A phenylalanine sits in a loop of this target, a MoaD/ThiS family protein from Actinomycetota, right after a pair of arginines. Together with nearby prolines, a leucine and a valine, it forms an oily patch with a charged rim.

The target sequence: MTATVRVPTPLRTATDGAATVEAEGTTLRGVLDDLERQHPGIAERLLDDSGDLRRFVNIFVEDEDVRFQNGLDMAVPDGSTVSIIPAVAGGSTDDGV

The starting design, an 84-residue minibinder: SLFRRLRELAEKIMRDLVLSKDNRDMMEWLINYASYGIANGGRLSEEDQDEMSALMRNILDEDIGPFHDEFRALFREFEEWRRQ

The two are predicted to dock like this:
């Protein structure tokens, strides 16, 4: 299963200038794991230490915002587009430790 | 220019404050957008503008100490700029 990952302008230094990267996986987590394997260091910009998406990072699988779906467990259909977009954090400001 | 002022403020914030990893990454993303705008003659695509706006709003929700009012003022200038 292969997805096309659209990389926003500020992250393209981590993908050697590429605006898109082909990644394999059946879930968003799997796609991001494959993306990190191809371009070490990119997952740190997308995920926090707990392995959750950073608050200012939003990801869409096709037109679906993953935060309103299954998050990192969201299914990624073969040939779909995964878009990484900085976004306004939701209405939650969780300042936990 | 606006992008130069934004980059300088973000660099100053990163120099003068101890930032969380999340906040440091947001500042680096902002610097990259601003640097691209500077190199591109003060122009950004609508998509880059939307992304930069969202990023700056996330930063305003954070504690950036004495820089908050200055950052908010530049954010308002950025929003006015892109509405024109």
């Amino acid at each position: 299963m292969t997805a096309t990952v659209r990389v926003p302008t500020p992250l393209r230094t981590a993908t050697d200038g590429a605006a898109t990267v082909e990644a394999e996986g059946t879930t968003l987590r799997g796609v991001l794991d494959d993306l990190e394997r191809q371009h070490p260091g990119i997952a740190e910009r997308l995920l926090d230490d707990s392995g959750d998406l950073r608050r200012f990072v939003n990801i869409f699988v096709e037109d679906e915002d993953v935060r309103f779906q299954n998050g990192l467990d969201m299914a990624v259909p073969d040939g779909s587009t995964v878009s990484i977009i900085p976004a306004v954090a939701g209405g939650s400001t969780d300042d936990g430790v | 220019s606006l992008f130069r002022r934004l980059r300088e403020l973000a660099e100053k914030i990163m120099r003068d404050l101890v930032l969380s990893k999340d906040n440091r990454d947001m500042m680096e993303w902002l610097i990259n957008y601003a640097s691209y705008g500077i190199a591109n003659g003060g122009r950004l695509s609508e998509e880059d503008q939307d992304e930069m706006s969202a990023l700056m709003r996330n930063i305003l929700d954070e504690d950036i100490g004495p820089f908050h009012d200055e950052f908010r003022a530049l954010f308002r200038e950025f929003e006015e700029w892109r509405r024109q």

The binder faced that phenylalanine, Phe56, and its surroundings with helices 2 and 3. Each step tried mutations on the baseline, the best design up to that point. All structures and effects on binding were computed, and none has been checked by experiment.

## Step 1: W29E+N58I

W29E+N58I was expected to hurt badly. On helix 2, the binder's Trp29 had lain against the target's Pro10, Leu11, Phe56, Val57 and Pro86, while Asn58 on helix 3 hydrogen-bonded to the backbone of target Ala87. The variant could not be placed reliably. Putting a charge on an oily patch was a likely cause, though the mutations were not separated.

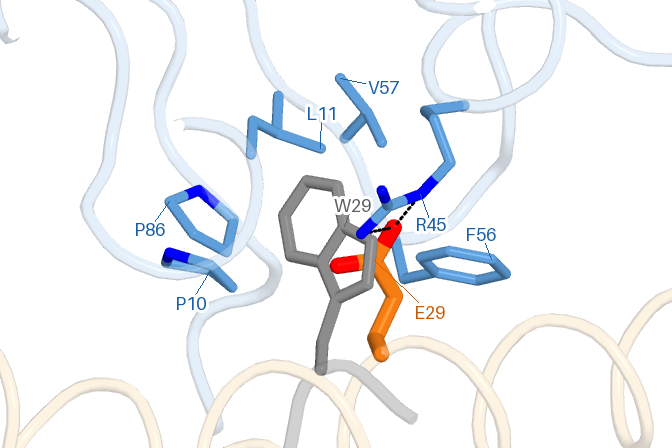
W29E, with the old side chain in gray, the new one in orange, and target residues including Pro10, Phe56 and Pro86 in blue. Throughout, dashed lines are the polar contacts of just the one model drawn; the discussion ignores those that don't recur across predictions.

## Step 2: D25L

D25L was expected to help greatly, and it became the baseline. Asp25 on helix 2 had formed a salt bridge with target Arg54 and touched Phe56. Leucine instead nestled against the target's Arg45, Arg54 and Phe56, and binder Lys21 lost its bridge to target Asp49. Arginine has a greasy stem beneath its charged tip, so covering those stems and the ring probably outweighed the lost bridges.

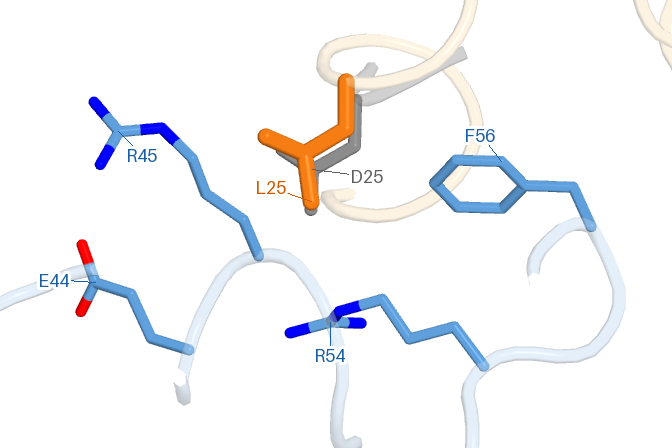
D25L among target Glu44, Arg45, Arg54 and Phe56.

## Step 3: L25W+W29M

Moving the tryptophan along helix 2 with L25W+W29M was expected to hurt a great deal. Trp25 reached the target's Phe56, Val57 and Pro86 and hydrogen-bonded to the Arg45 backbone, but Met29 held only target Pro10 and Leu11. The binder shifted, parting its Asp22 from target Arg54 and its Tyr33 from target Pro86. A ring one turn away was apparently no substitute.

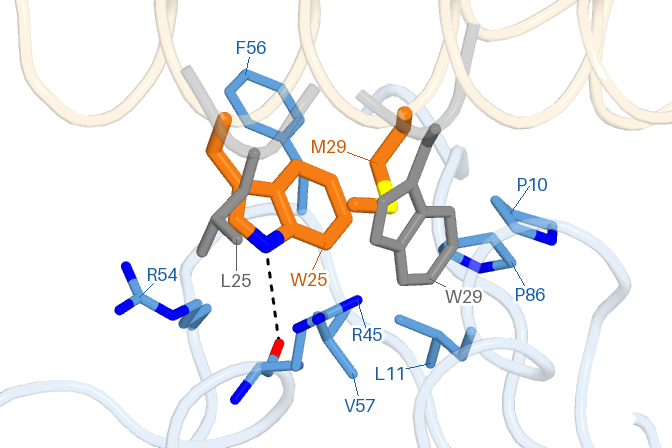
L25W+W29M with target residues including Pro10, Leu11, Arg45 and Phe56.

## Step 4: N23Q

N23Q was expected to make little difference, so the baseline stayed. Asn23 on helix 2 had only grazed target Arg55, and the longer glutamine found no lasting partner.

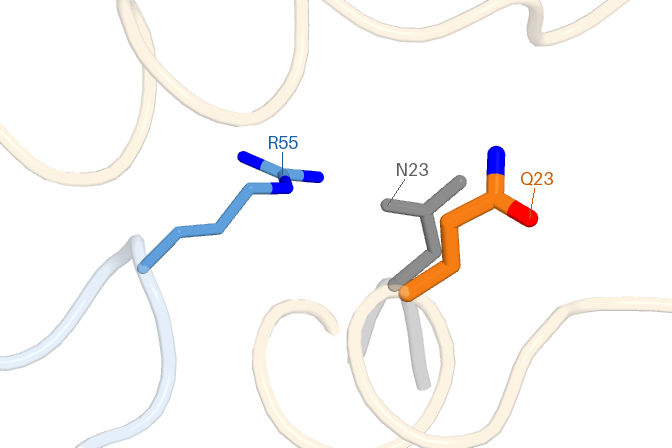
N23Q near target Arg55.

## Step 5: D22E+E47Y

The pair D22E+E47Y was expected to hurt. On helix 2, Glu22 preserved the contacts with target Arg54 and Phe56 and added a hydrogen bond to the Arg55 backbone. On helix 3, Tyr47 gave up glutamate's salt bridge to target Arg6 and gained nothing steady. That loss seemed the likelier cost, although either mutation could have contributed.

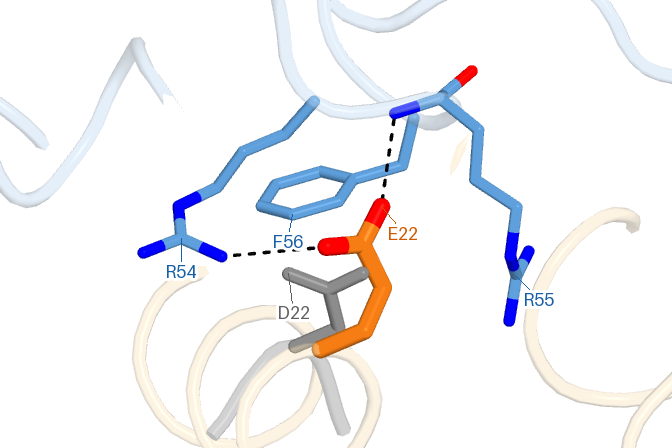
D22E beside target Arg54, Arg55 and Phe56.

## Step 6: W29V+A54T

W29V+A54T was expected to hurt severely, and no dependable binding arrangement emerged. Valine is too short to span the patch that binder Trp29 had covered, while threonine replaced a helix 3 alanine resting on target Val88. Both new residues also branch close to the backbone, which helices tend to disfavor.

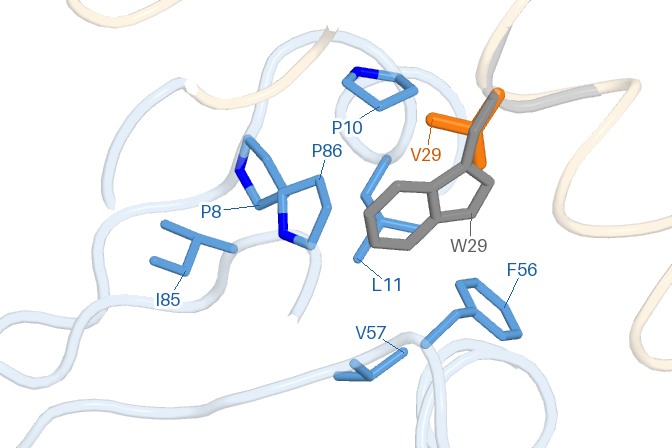
W29V laid onto the earlier design's pose, with target residues including Pro10, Phe56 and Pro86.

## Step 7: Y33L

Y33L was expected neither to help nor to hurt, and was not kept. Leucine on helix 2 retained tyrosine's contacts with target Thr9 and Pro10 but lost Pro86. New polar links may have compensated: binder Lys21, Glu28 and Asn32 paired with target Asp49, Arg45 and Thr13, respectively.

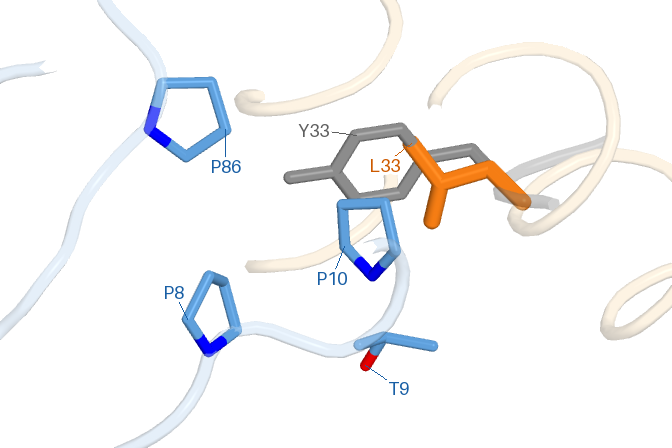
Y33L with target Pro8, Thr9, Pro10 and Pro86.

## Step 8: R57W+N58Y

With R57W+N58Y, binding was expected to stay about level, and the baseline stood. On helix 3, Trp57 reached target Ala89, where arginine had lacked a steady partner. Binder Tyr58 traded asparagine's hydrogen bond to the target backbone at Ala87 for one at Arg55, and spread over more of those loops. Touching more surface did not improve the prediction.

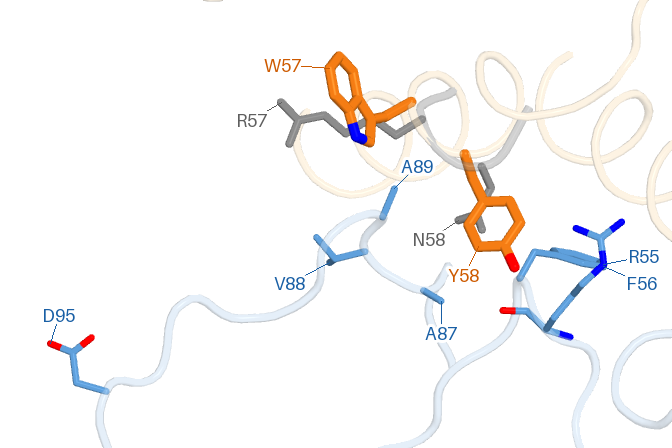
R57W+N58Y with target residues including Arg55, Phe56, Ala87 and Ala89.

## Step 9: L25W+W29K

L25W+W29K was expected to hurt sharply, leaving the binder's placement uncertain. It removed both the leucine beside target Arg45 and Arg54 and the ring over the oily patch. Lysine's charge is costly to bury, and the result fitted the other variants lacking binder Trp29, though each carried a second mutation.

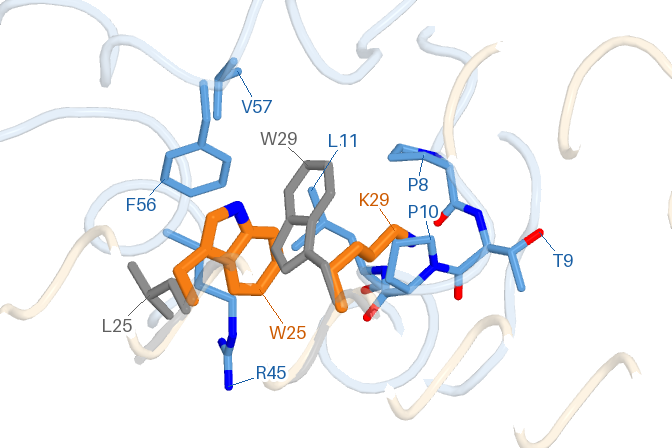
L25W+W29K laid onto the earlier design's pose, with target residues including Pro10, Arg45 and Phe56.

## Step 10: M26E+N58S

M26E+N58S was expected to hurt. Like the methionine before it, Glu26 on helix 2 touched target Phe56. It also formed a salt bridge with target Arg55, which gained a hydrogen bond from binder Asn23. But Ser58 on helix 3 lost the bond to target Ala87 and only brushed Phe56. That loss, or a charge beside the ring, may have outweighed the gains.

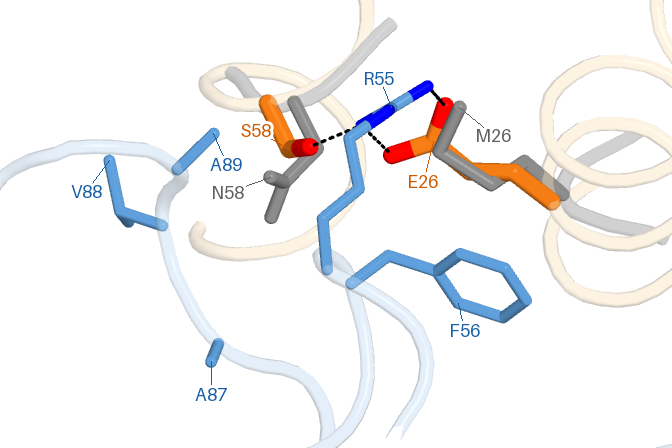
M26E+N58S with target residues including Arg55, Phe56 and Ala87.

## Step 11: Y33F+D48N

The conservative pair Y33F+D48N was expected to hurt. Phe33 on helix 2 kept target Pro10 but lost Thr9 and Pro86, while Asn48 on helix 3 preserved the hydrogen bond to target Thr9. Since leucine had been tolerated at position 33, the missing hydroxyl alone was a poor explanation. Reduced packing or the loss of aspartate's charge seemed more plausible.

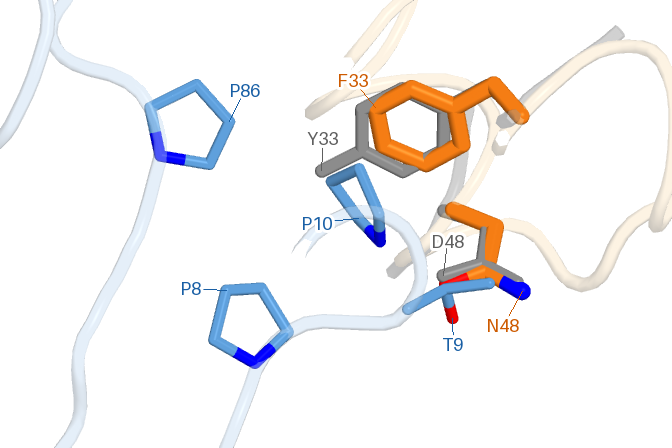
Y33F+D48N beside target Pro8, Thr9, Pro10 and Pro86.

## Step 12: D50F+D61R

D50F+D61R was expected to help, and both mutations joined D25L in the baseline. Neither helix 3 aspartate had held a steady contact. Now Phe50 leaned on target Val88 and Arg61 on target Ala89. Larger side chains probably suited this nonpolar loop better than short acids, though the credit could not be divided.

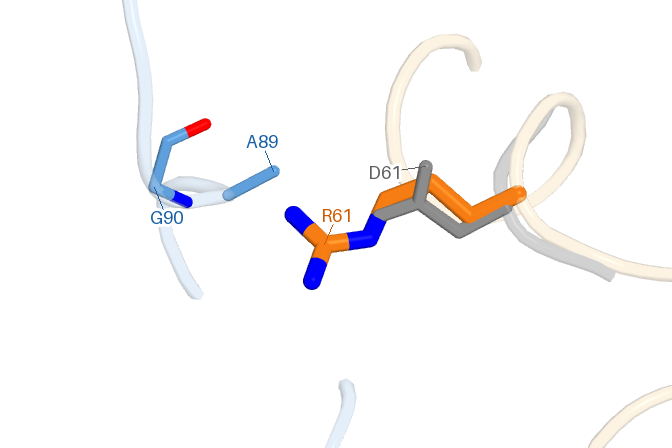
D61R near target Ala89 and Gly90.

## Step 13: M26Y

On its own, M26Y was expected to hurt greatly. Met26 on helix 2 had rested against target Phe56, and with tyrosine there the complex could not be modeled convincingly. A broad, rigid ring may not have fitted where flexible methionine did.

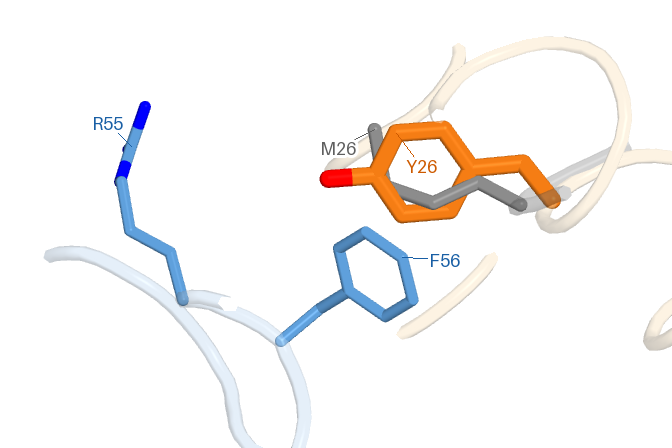
M26Y beside target Arg55 and Phe56.

## Step 14: D22V+L55W

D22V+L55W was expected to hurt badly and gave no trustworthy pose. Asp22 on helix 2 had bridged to target Arg54 and Arg55, which valine cannot do. Leu55 on helix 3 had sat against target Pro86, where tryptophan may have been too bulky. Either could have disrupted the fit.

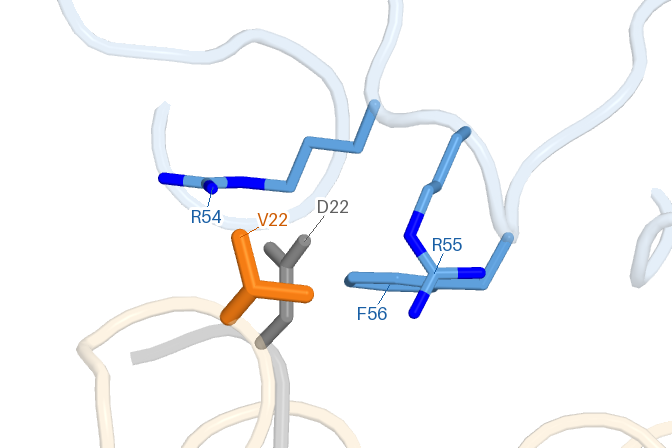
D22V with target Arg54, Arg55 and Phe56.

## Step 15: R57H

No real change was expected from R57H, and it was left behind. Arg57 on helix 3 had skimmed the target's C-terminal tail, and histidine settled against Val97 there. Chain ends are often mobile, so such a contact may be worth little.

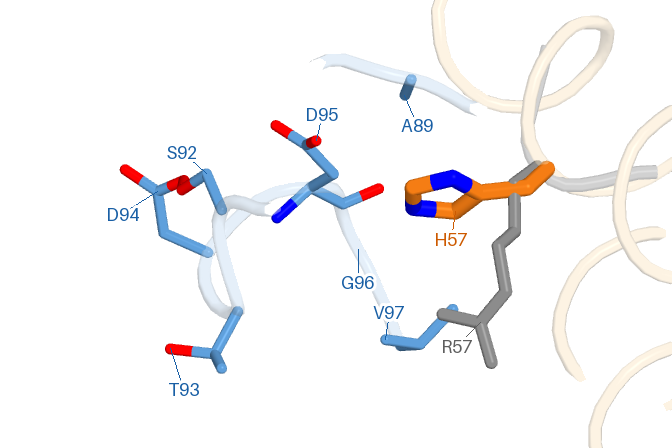
R57H with target Ala89 and Ser92 through Val97.

## Step 16: N32A+Y36E

Together, N32A+Y36E were expected to help, and they entered the baseline. On helix 2, Ala32 still touched target Pro10 but gave up a hydrogen bond to its backbone, while Glu36 touched target Thr9 as tyrosine had. These contacts did not explain the gain. Alanine's preference for helices was one possible contribution.

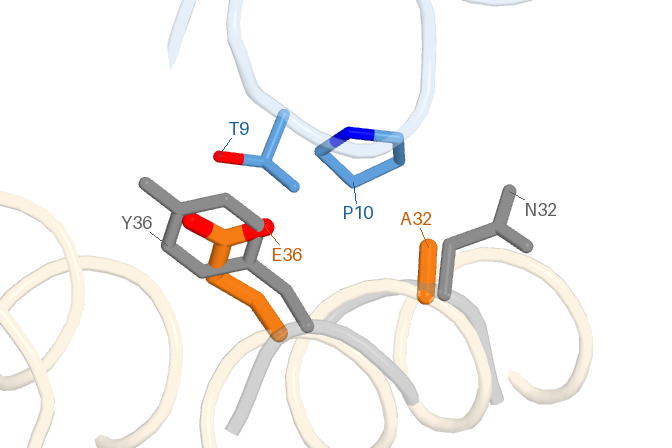
N32A+Y36E beside target Thr9 and Pro10.

## Step 17: M26I

M26I was expected to hurt. Isoleucine still met target Phe56, but binder Trp29, Tyr33 and Phe50 lost touch with target Val57, Pro86 and Val88, respectively. New contacts along helix 3 did not make up the difference. As with tyrosine, the result suggested that position 26 depended on shape as well as oiliness.

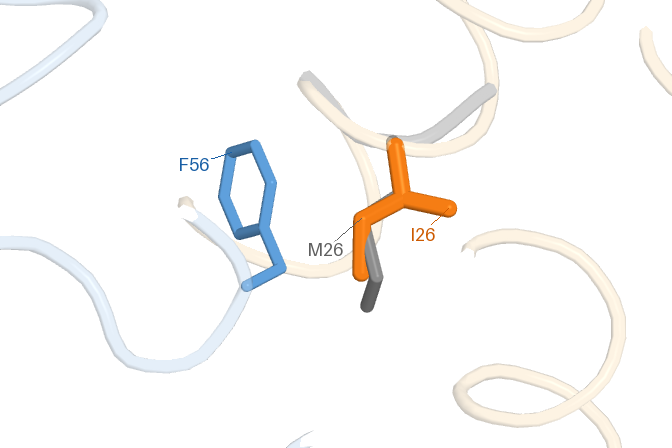
M26I against target Phe56.

## Step 18: E36T+D48Y

E36T+D48Y was expected to hurt severely. Thr36 on helix 2 scarcely reached target Thr9, whereas Tyr48 on helix 3 kept its hydrogen bond there and added one to target Arg12. Meanwhile, binder Tyr33 lost target Thr9, and binder Glu51 lost target Ile85. Poorer packing around Thr9 may have cost more than the new bond supplied.

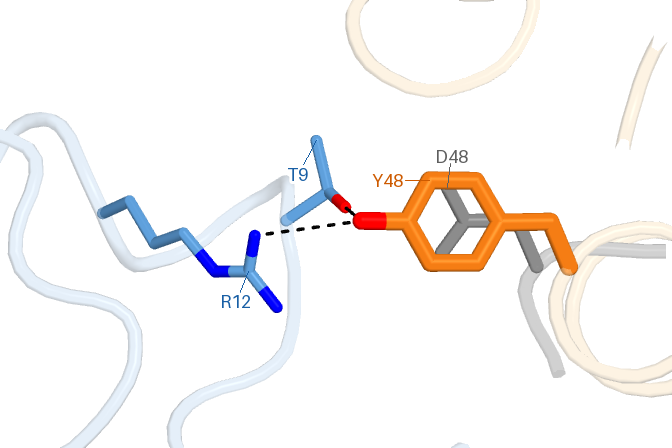
D48Y with target Thr9 and Arg12.

## What the target wants

The best design came from step 16 and carried D25L+N32A+Y36E+D50F+D61R. It was predicted to bind far better than the start, with a confidently modeled interface.

Its sequence: SLFRRLRELAEKIMRDLVLSKDNRLMMEWLIAYASEGIANGGRLSEEDQFEMSALMRNILREDIGPFHDEFRALFREFEEWRRQ

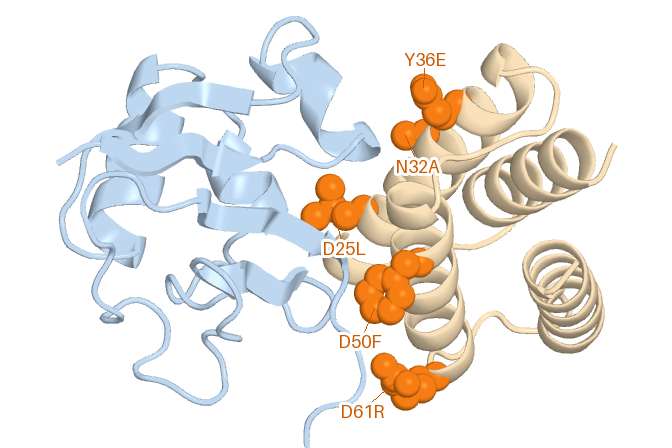
The final complex, with the target in pale blue, the binder in pale orange, and side chains that differ from the start as orange spheres.

The predictions favored a nonpolar center on helix 2: tryptophan at 29 spanning the target's Pro10, Phe56 and Pro86, flexible methionine at 26, and leucine at 25 against target Phe56 and the nearby arginines. Position 33 accepted tyrosine or leucine.

Around that center, the favored design kept acids at binder positions 22 and 47 facing target Arg54 and Arg6, with Asp48 and Asn58 hydrogen-bonding to target Thr9 and Ala87. The binder's Ala32 with Glu36, and Phe50 with Arg61, were supported only as pairs, and Arg61 was no longer a steady contact in the final model.

The predictions argued against replacing binder Trp29, putting a ring or a branched side chain at 26, or removing the acids at 22, 47 and 48, although only the lesson at 26 rested on single mutations. Extra contacts from positions 57 and 58 brought no expected benefit, and added polar bonds did not rescue variants that lost their fit around target Phe56 and Pro10.